# A nanobody against a Lunatimonas response regulator receiver domain

The target is the Lunatimonas protein containing a response regulator receiver domain.

Target sequence: MKSTFSTLIVDDDKLALHYIMRRAKETLIPGDFHVAENGKEAIDKLEDLSDDTDQVLVLLDLNMPVMTGWDFLDLLTGKPYKEKTLVVIVTSSTSQIDKDRSKKYKEVIGYIEKPLATETLREVLYLFDNNLIVTKPD

Starting nanobody, numbered sequentially along the chain: QVQLVESGGGLVQPGGSLRLSCAASRSSISTRIVGWYRQAPGKERESVASHFTYLNNKYADSVKGRFTISRDNAKNTVYLQMNSLKPEDTAVYYCTTYDPATREQSWGQGTQVTVSS

Computed backbone of the complex, before any changes:
Amino acid sequence: MKSTFSTLIVDDDKLALHYIMRRAKETLIPGDFHVAENGKEAIDKLEDLSDDTDQVLVLLDLNMPVMTGWDFLDLLTGKPYKEKTLVVIVTSSTSQIDKDRSKKYKEVIGYIEKPLATETLREVLYLFDNNLIVTKPD
Amino acid sequence: QVQLVESGGGLVQPGGSLRLSCAASRSSISTRIVGWYRQAPGKERESVASHFTYLNNKYADSVKGRFTISRDNAKNTVYLQMNSLKPEDTAVYYCTTYDPATREQSWGQGTQVTVSS
């Protein structure tokens, strides 16, 4: 049995998705990365990923048409796979109101202002990267 | 490379408290993930607590609500406040850092915590 996680990047802007995927490669942390361009696609993919992995990390943009990041978080609250889901908000919003609102969602473990730097993404992935073996000095 | 030196370990009765300190030198820890691991005799090393820059702190289920990790960037120091100590908390506790910019990892030498009557 293998402990696994997948990363789902949710953003309606294809250039933002491409940018974040490029940063992910730069981390040199192997991972199972998926993208979704809207909240509907994100929910469908998250459901599928939850069947195949132990945990799913969602990198979530707040400002999306039709289904906002907030709408996605509200929907997730009612889903059985929320227990496997951790969310890091990655957004252009610097609003303290948005930061405070995000804290009301148990699944949200971080709030990062865009652009998402490689080292910042590496910090996020550190939580899930079982290949980072810390060897104590003897 | 960051150099880490733990202190504050010792013998304490069940229900007691200890505060571990980890003094860092040679580099700032302000942009690093910092944490505490422990290893009891005959057991695998386990993560106890981690303090992140952009994420909430993380705790092992066995210590949640009893232990608190913190850092003081001005003193370049990491702390672990351990309350309501139990015999199963007996272990060598190690301070560690991870630099997400360079992937550098560093460990302290460890400090013994013994919880016994």
């Amino acid at each position: 049995m293998k402990s696994t996680f997948s990363t789902l990047i949710v953003d309606d802007d294809k250039l933002a998705l491409h940018y974040i995927m490029r940063r992910a490669k730069e981390t040199l942390i192997p991972g199972d990365f998926h993208v979704a361009e809207n909240g509907k696609e994100a929910i469908d993919k998250l459901e599928d990923l939850s069947d195949d992995t132990d945990q799913v990390l969602v990198l979530l943009d707040l400002n999306m048409p039709v289904m906002t990041g907030w709408d996605f978080l509200d929907l997730l609250t009612g889903k059985p796979y929320k227990e496997k889901t951790l969310v890091v908000i990655v957004t252009s919003s610097t609003s303290q109101i948005d930061k405070d609102r995000s804290k009301k969602y148990k699944e949200v473990i971080g709030y990062i202002e865009k652009p998402l730097a490689t080292e910042t993404l590496r910090e996020v992935l550190y939580l899930f990267d079982n290949n980072l073996i810390v060897t104590k000095p003897d | 490379q960051v150099q880490l030196v733990e202190s504050g370990g010792g013998l304490v009765q069940p229900g007691g408290s200890l505060r571990l300190s980890c003094a860092a030198s040679r580099s700032s820890i302000s942009t690093r993930i910092v944490g505490w691991y422990r290893q009891a005799p005959g057991k695998e090393r386990e993560s106890v607590a981690s303090h992140f820059t952009y994420l909430n702190n993380k705790y092992a289920d066995s210590v949640k609500g009893r232990f608190t990790i913190s850092r003081d960037n001005a003193k370049n120091t990491v702390y672990l406040q351990m309350n309501s100590l139990k015999p199963e908390d007996t272990a060598v506790y190690y301070c560690t850092t991870y630099d997400p910019a360079t992937r550098e990892q560093s460990w302290g030498q460890g400090t013994q915590v013994t919880v016994s009557s």

All structures and binding changes here are a computational model's predictions, not observations.

## The binder loops along the target's Glu123 helix

Variant 1 changes the starting design, our initial reference, by Tyr54 to Ser, Asn56 to Pro and Ala101 to Ser. Tyr54 contacts the target's Ile112, Thr120 and Glu123, Asn56 pairs backbones with its Ile109, and Ala101 grazes its Glu119 and Arg122.

After these edits, the binder is predicted to bind much more loosely. The model cannot place it reliably. Serine gives up a ring and proline lacks a backbone NH, so either could contribute. The reference stays.

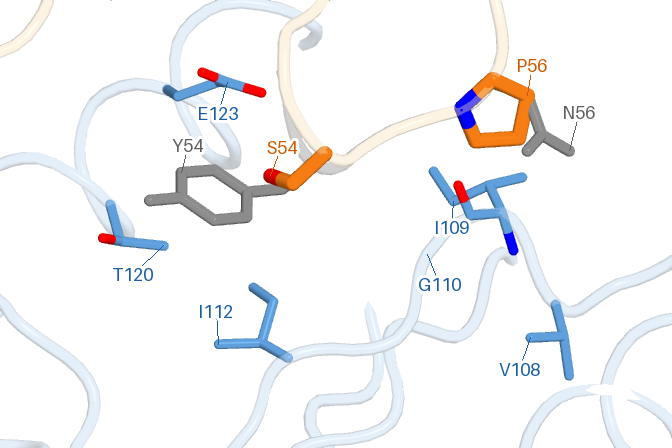
Tyr54 to Ser and Asn56 to Pro, overlaid on the reference pose near target Ile109, Thr120 and Glu123, with old side chains gray, new ones orange and target residues blue. Here and below, any dashes link polar atoms that lie close in one sampled model; the text follows the consensus of the predictions, so the two can differ.

Variant 2 changes Ile33 to Phe in CDR1, where isoleucine rests against the target's Glu123 and Tyr126.

The edit appears detrimental to predicted binding and is dropped. No dependable pose emerges, perhaps because the ring is too bulky for this spot.

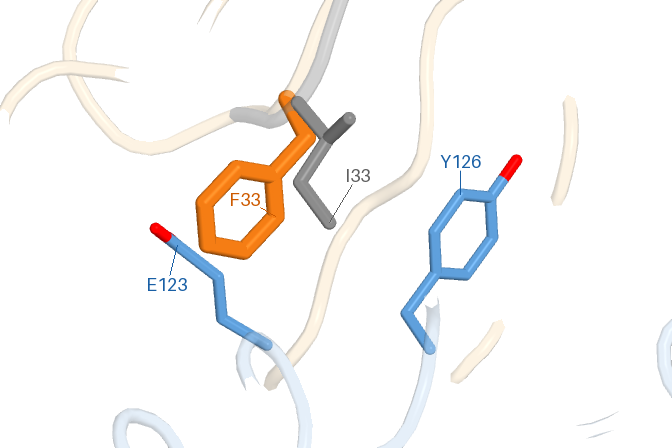
Ile33 to Phe, overlaid on the reference pose beside target Glu123 and Tyr126.

Variant 3 combines Ile33 to Met with Phe52 to Arg. Both old residues touch the target's Glu123 and Tyr126, and Phe52, in CDR2, also reaches its Leu127.

The way I see it, the pair is a large predicted loss for binding. The binder's placement becomes uncertain. Arginine may suit this largely nonpolar patch poorly, though methionine could share responsibility. Neither is kept.

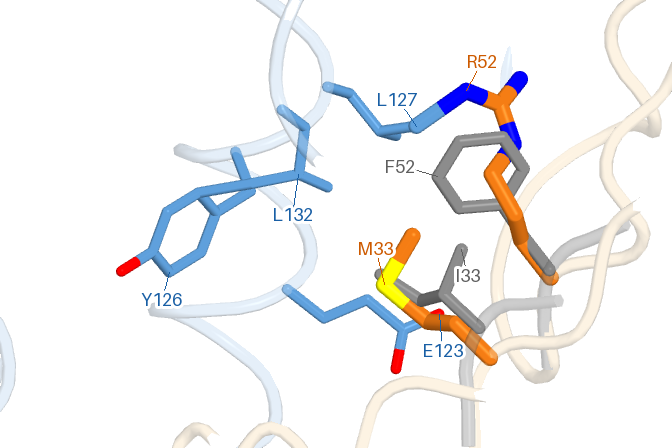
Phe52 to Arg and Ile33 to Met near target Glu123, Tyr126 and Leu127.

Variant 4 carries Phe52 to Arg, Lys58 to Phe and Arg103 to Tyr. Phe52 and Lys58 both touch the target's Leu127, while Arg103 lies against its Leu28 and its like-charged Arg122.

Bearing these substitutions, the binder is predicted to bind far less strongly, and the reference stands. Again there is no trustworthy pose. Arg52 is common to this variant and the previous one, which makes it a suspect without isolating it.

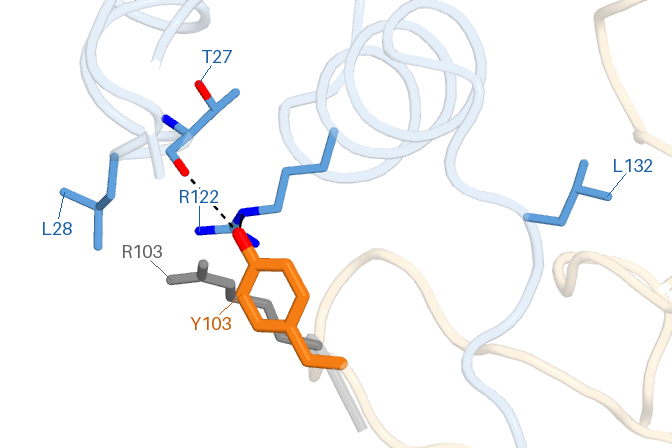
Arg103 to Tyr near target Leu28 and Arg122.

## CDR2 and its surroundings

Variant 5 changes Tyr54 to His. The tyrosine contacts the target's Ile112, Thr120 and Glu123, with a backbone hydrogen bond to the last.

After this edit, the binder is expected to bind much more tightly, and the variant becomes the reference. His54 trades the target's Ile112 for Glu119, and the pose shifts. Binder Leu55 gains a backbone hydrogen bond to target Glu123, and binder Arg103 leaves target Leu28 and forms a salt bridge with Asp129. Binder Lys58 loses target Leu127, and binder Pro100 loses its hydrogen bond to target Arg122. The gain may owe more to this reseating than to histidine's own contacts.

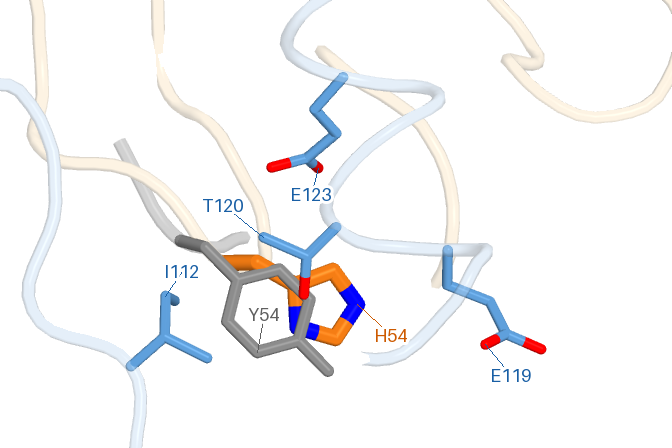
Tyr54 to His among target Ile112, Glu119, Thr120 and Glu123.

Variant 6 pairs Ser50 to Val with His54 back to Tyr. Ser50 only brushes the target's Leu132, and His54 lies along its Glu119, Thr120 and Glu123.

The pair appears beneficial to predicted binding and is carried forward. Val50 meets the target's Tyr126, while Tyr54 keeps histidine's contacts, so the new pose does not seem to require histidine. Binder Ser47, Tyr98 and Arg103 gain contacts with target Leu132, Asp129 and Leu125, respectively. A nonpolar valine against an aromatic ring is a plausible benefit, but the two edits are not separated.

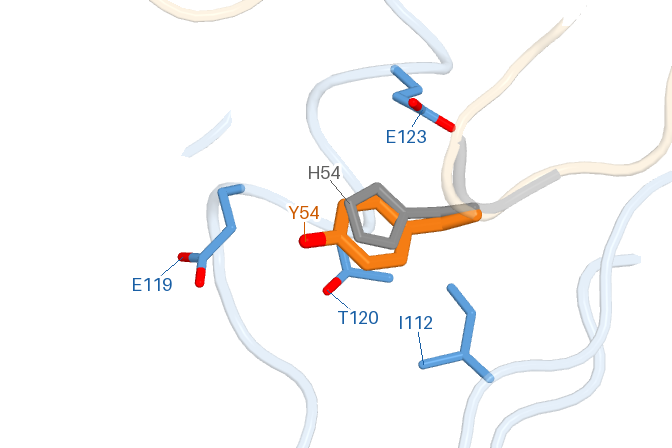
His54 to Tyr beside target Glu119, Thr120 and Glu123.

Variant 7 makes Arg32 to Tyr and Lys58 to Arg. Arg32 has no lasting contact with the target, and Lys58 touches its Leu132.

The way I see it, the pair is a non-event for predicted binding, and it is not adopted. Tyr32 makes no steady contact either, and Arg58 keeps the same partner and charge, which may explain the small effect. Binder Asn56 loses a hydrogen bond to the backbone of target Val108.

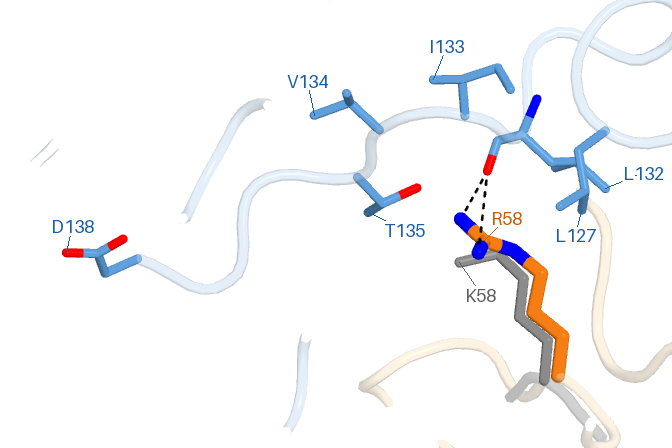
Lys58 to Arg near target Leu127 and Leu132.

## CDR3 near the target's Tyr126 and Asp129

Variant 8 changes Tyr98 to Asp. The tyrosine lies against the target's Tyr126 and Asp129 and hydrogen-bonds to the latter.

Bearing this substitution, the binder is expected to bind far less strongly, so Tyr98 stays. Asp98 hydrogen-bonds to target Tyr126 but loses Asp129, and the pose shifts. Binder Leu55 picks up target Val88, while binder Tyr37, Ser47 and Val50 lose contacts. Aspartate is probably too short, and its charge may also repel Asp129.

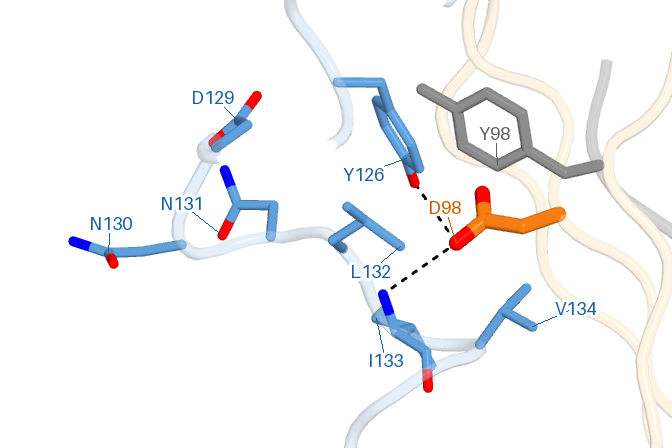
Tyr98 to Asp near target Tyr126, Asp129 and Asn130.

Variant 9 combines Tyr98 to Asn with Gln105 to Tyr. Tyr98 spans the target's Tyr126 and Asp129, and Gln105 hydrogen-bonds to its Asn130.

After these edits, the binder is predicted to bind much more loosely, and both are discarded. The pose shifts, Asn98 holds only target Tyr126, and Tyr105 merely skims that residue, giving up Asn130. Neutral asparagine also misses Asp129, suggesting that reach matters, although the second edit clouds the comparison.

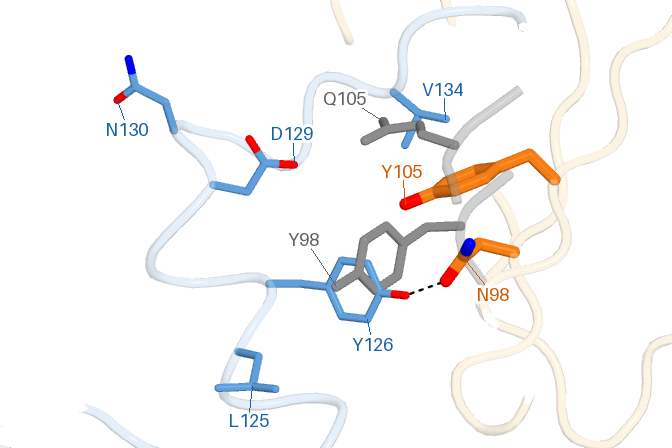
Tyr98 to Asn and Gln105 to Tyr near target Tyr126, Asp129 and Asn130.

## Across the three binder loops

Variant 10 brings together Ile33 to Val, Lys58 to Arg and Glu104 to Gln. Ile33 touches the target's Glu123 and Tyr126, Lys58 touches its Leu132, and Glu104 has no steady partner.

The set appears beneficial to predicted binding and becomes the reference. Val33 keeps both contacts, and Gln104 still has no steady partner. Arg58 now also reaches target Leu127 and hydrogen-bonds to the Leu132 backbone. Binder Pro100 gains target Glu123, while binder Tyr54 loses Glu119. Arginine's added contacts may help, but variant 7 shows neither them nor a gain, so they seem to depend on the accompanying edits.

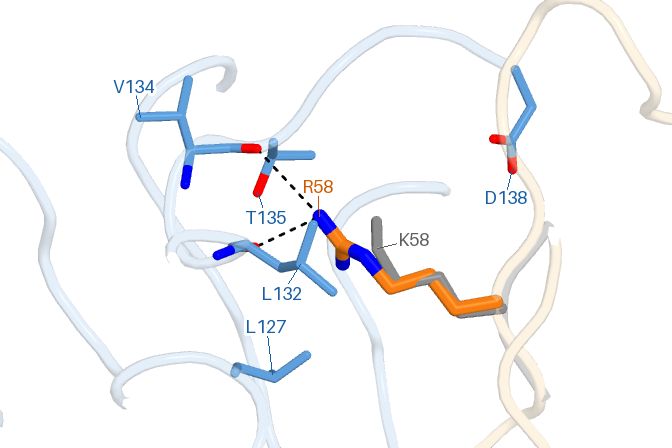
Lys58 to Arg beside target Leu127, Leu132 and Val134.

Variant 11 makes Tyr54 to Asp, Ala101 to Gly and Arg103 to Tyr. Tyr54 contacts the target's Thr120 and Glu123, Ala101 grazes its Arg122, and Arg103 touches its Leu125 and forms a salt bridge with Asp129.

The way I see it, the trio is a heavy predicted loss for binding, and none is kept. The model finds no reliable placement. Aspartate would put negative charge near target Glu123, and tyrosine cannot form the salt bridge, so either may contribute.

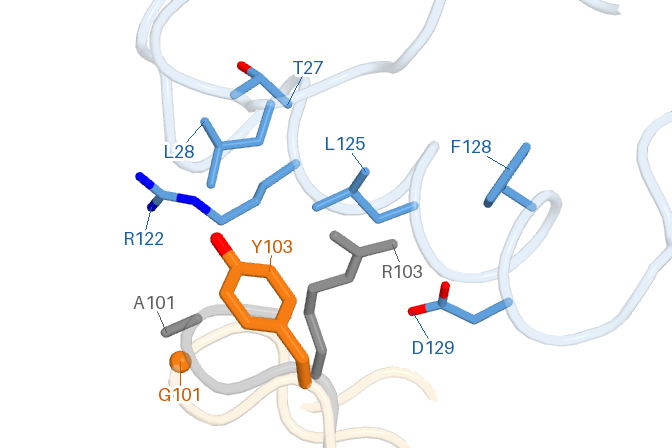
Arg103 to Tyr and Ala101 to Gly, overlaid on the reference pose near target Arg122, Leu125 and Asp129.

Variant 12 pairs Val33 to Tyr with Asn56 to Arg. Val33 meets the target's Glu123 and Tyr126, while Asn56 hydrogen-bonds to the backbones of its Val108 and Ile109.

Bearing these substitutions, the binder is predicted to bind far less strongly, leaving the reference unchanged. Its pose is unresolved. A ring at position 33 echoes variant 2, though a long arginine could also upset the close backbone pairing.

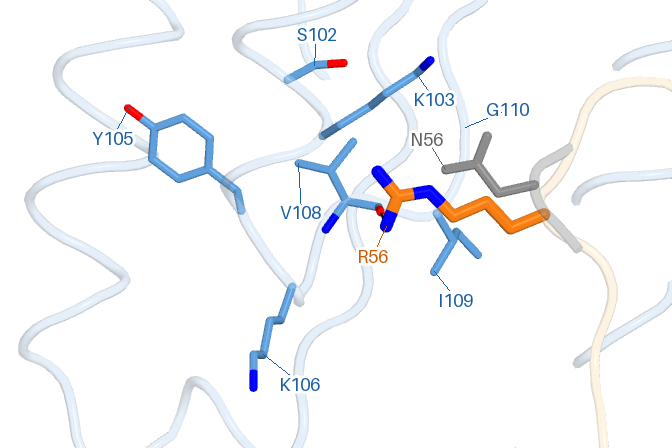
Asn56 to Arg near target Lys103, Val108 and Ile109.

Variant 13 changes Tyr54 to Asn. The tyrosine rests on the target's Thr120 and Glu123.

After this edit, the binder is predicted to bind more loosely, so tyrosine remains. Asn54 keeps target Thr120 and the backbone hydrogen bond to Glu123 but no longer lies against Glu123. Binder Leu55 gains target Ile109. A ring, whether tyrosine or histidine, seems to cover this helix better.

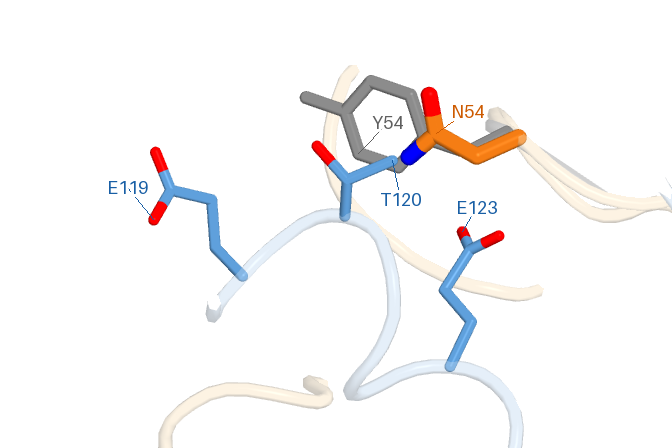
Tyr54 to Asn near target Glu119, Thr120 and Glu123.

Variant 14 changes Tyr98 to His. In this reference, the tyrosine contacts the target's Leu125, Tyr126 and Asp129, hydrogen-bonding to the Leu125 backbone and to Asp129.

The edit appears strongly detrimental to predicted binding and is dropped. His98 retains target Tyr126 and the Asp129 hydrogen bond but loses Leu125 entirely. Like aspartate and asparagine, it probably lacks tyrosine's length and surface.

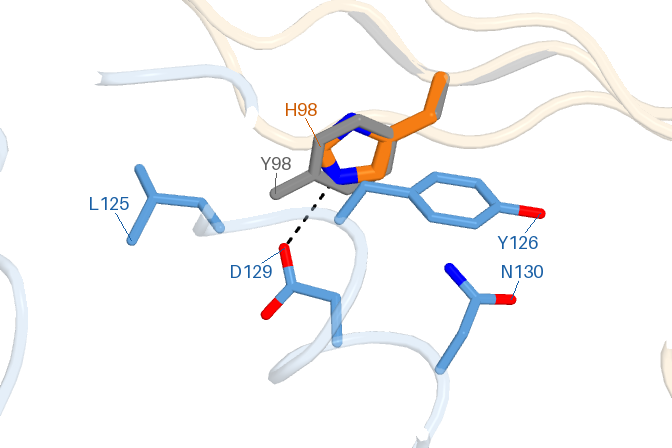
Tyr98 to His among target Leu125, Tyr126 and Asp129.

Variant 15 reverts Val33 to Ile and Arg58 to Lys. Val33 touches the target's Glu123 and Tyr126, and Arg58 touches its Leu127 and Leu132, hydrogen-bonding to the latter's backbone.

The way I see it, the reversal is a predicted loss for binding, and the reference holds. Both positions keep their neighbors, but Lys58 lacks the hydrogen bond. Binder Tyr98 also loses its side-by-side contact with target Leu125, and binder Pro100 loses Glu123. Since Gln104 remains, variant 10's gain probably needs Val33, Arg58 or both.

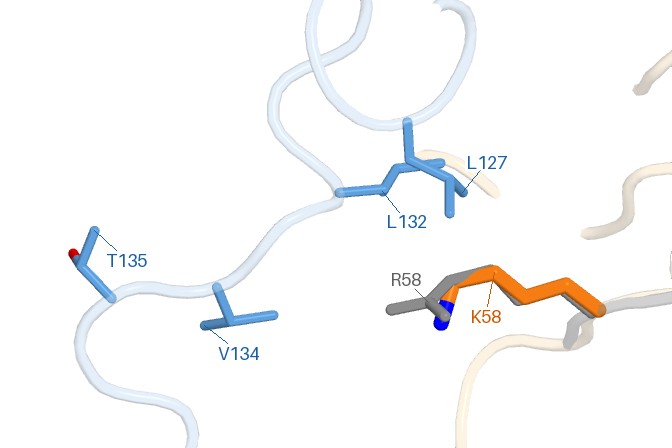
Arg58 to Lys near target Leu127 and Leu132.

## The whole interface

The best design is variant 10, predicted to bind far better than the start, with a confidently modelled interface. It carries Ile33 to Val, Ser50 to Val, Lys58 to Arg and Glu104 to Gln.

Final sequence: QVQLVESGGGLVQPGGSLRLSCAASRSSISTRVVGWYRQAPGKERESVAVHFTYLNNRYADSVKGRFTISRDNAKNTVYLQMNSLKPEDTAVYYCTTYDPATRQQSWGQGTQVTVSS

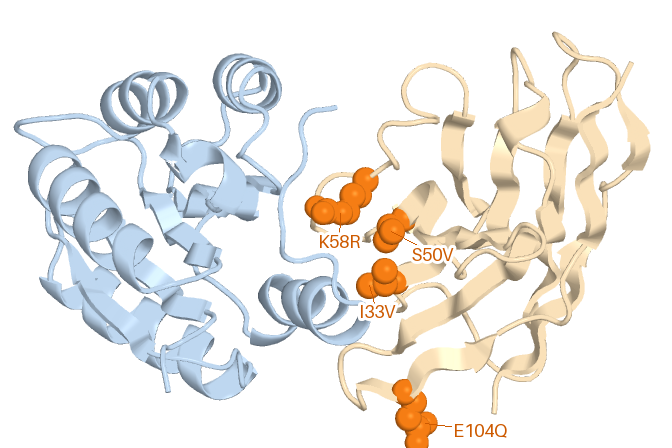
The final complex, with the target pale blue, the binder pale orange and side chains that differ from the start as orange spheres.

The predictions favor a binder that covers the target's helix from Thr120 to Asn130. Around target Glu123, Tyr126 and Leu127, they favor compact nonpolar residues at binder positions 33 and 50, alongside Phe52. Binder position 54 suits a ring, tyrosine or histidine, with the backbone of residues 53 to 55 hydrogen-bonding to target Glu123.

Binder Tyr98 has the clearest support, since it spans target Leu125, Tyr126 and Asp129 and every shorter replacement fares much worse. The favored pose also pairs binder Arg103 with target Asp129, Gln105 with Asn130, and Asn56 with the Val108 and Ile109 backbones, though no variant tests these alone. Binder Arg58, in company with Val33, holds the edge at target Leu132.

The predictions argue against aromatic bulk at binder position 33 and small polar residues at 54 or 98. Less certainly, because these edits come only in combinations, they also disfavor arginine at 52, proline or arginine at 56, and tyrosine at 103.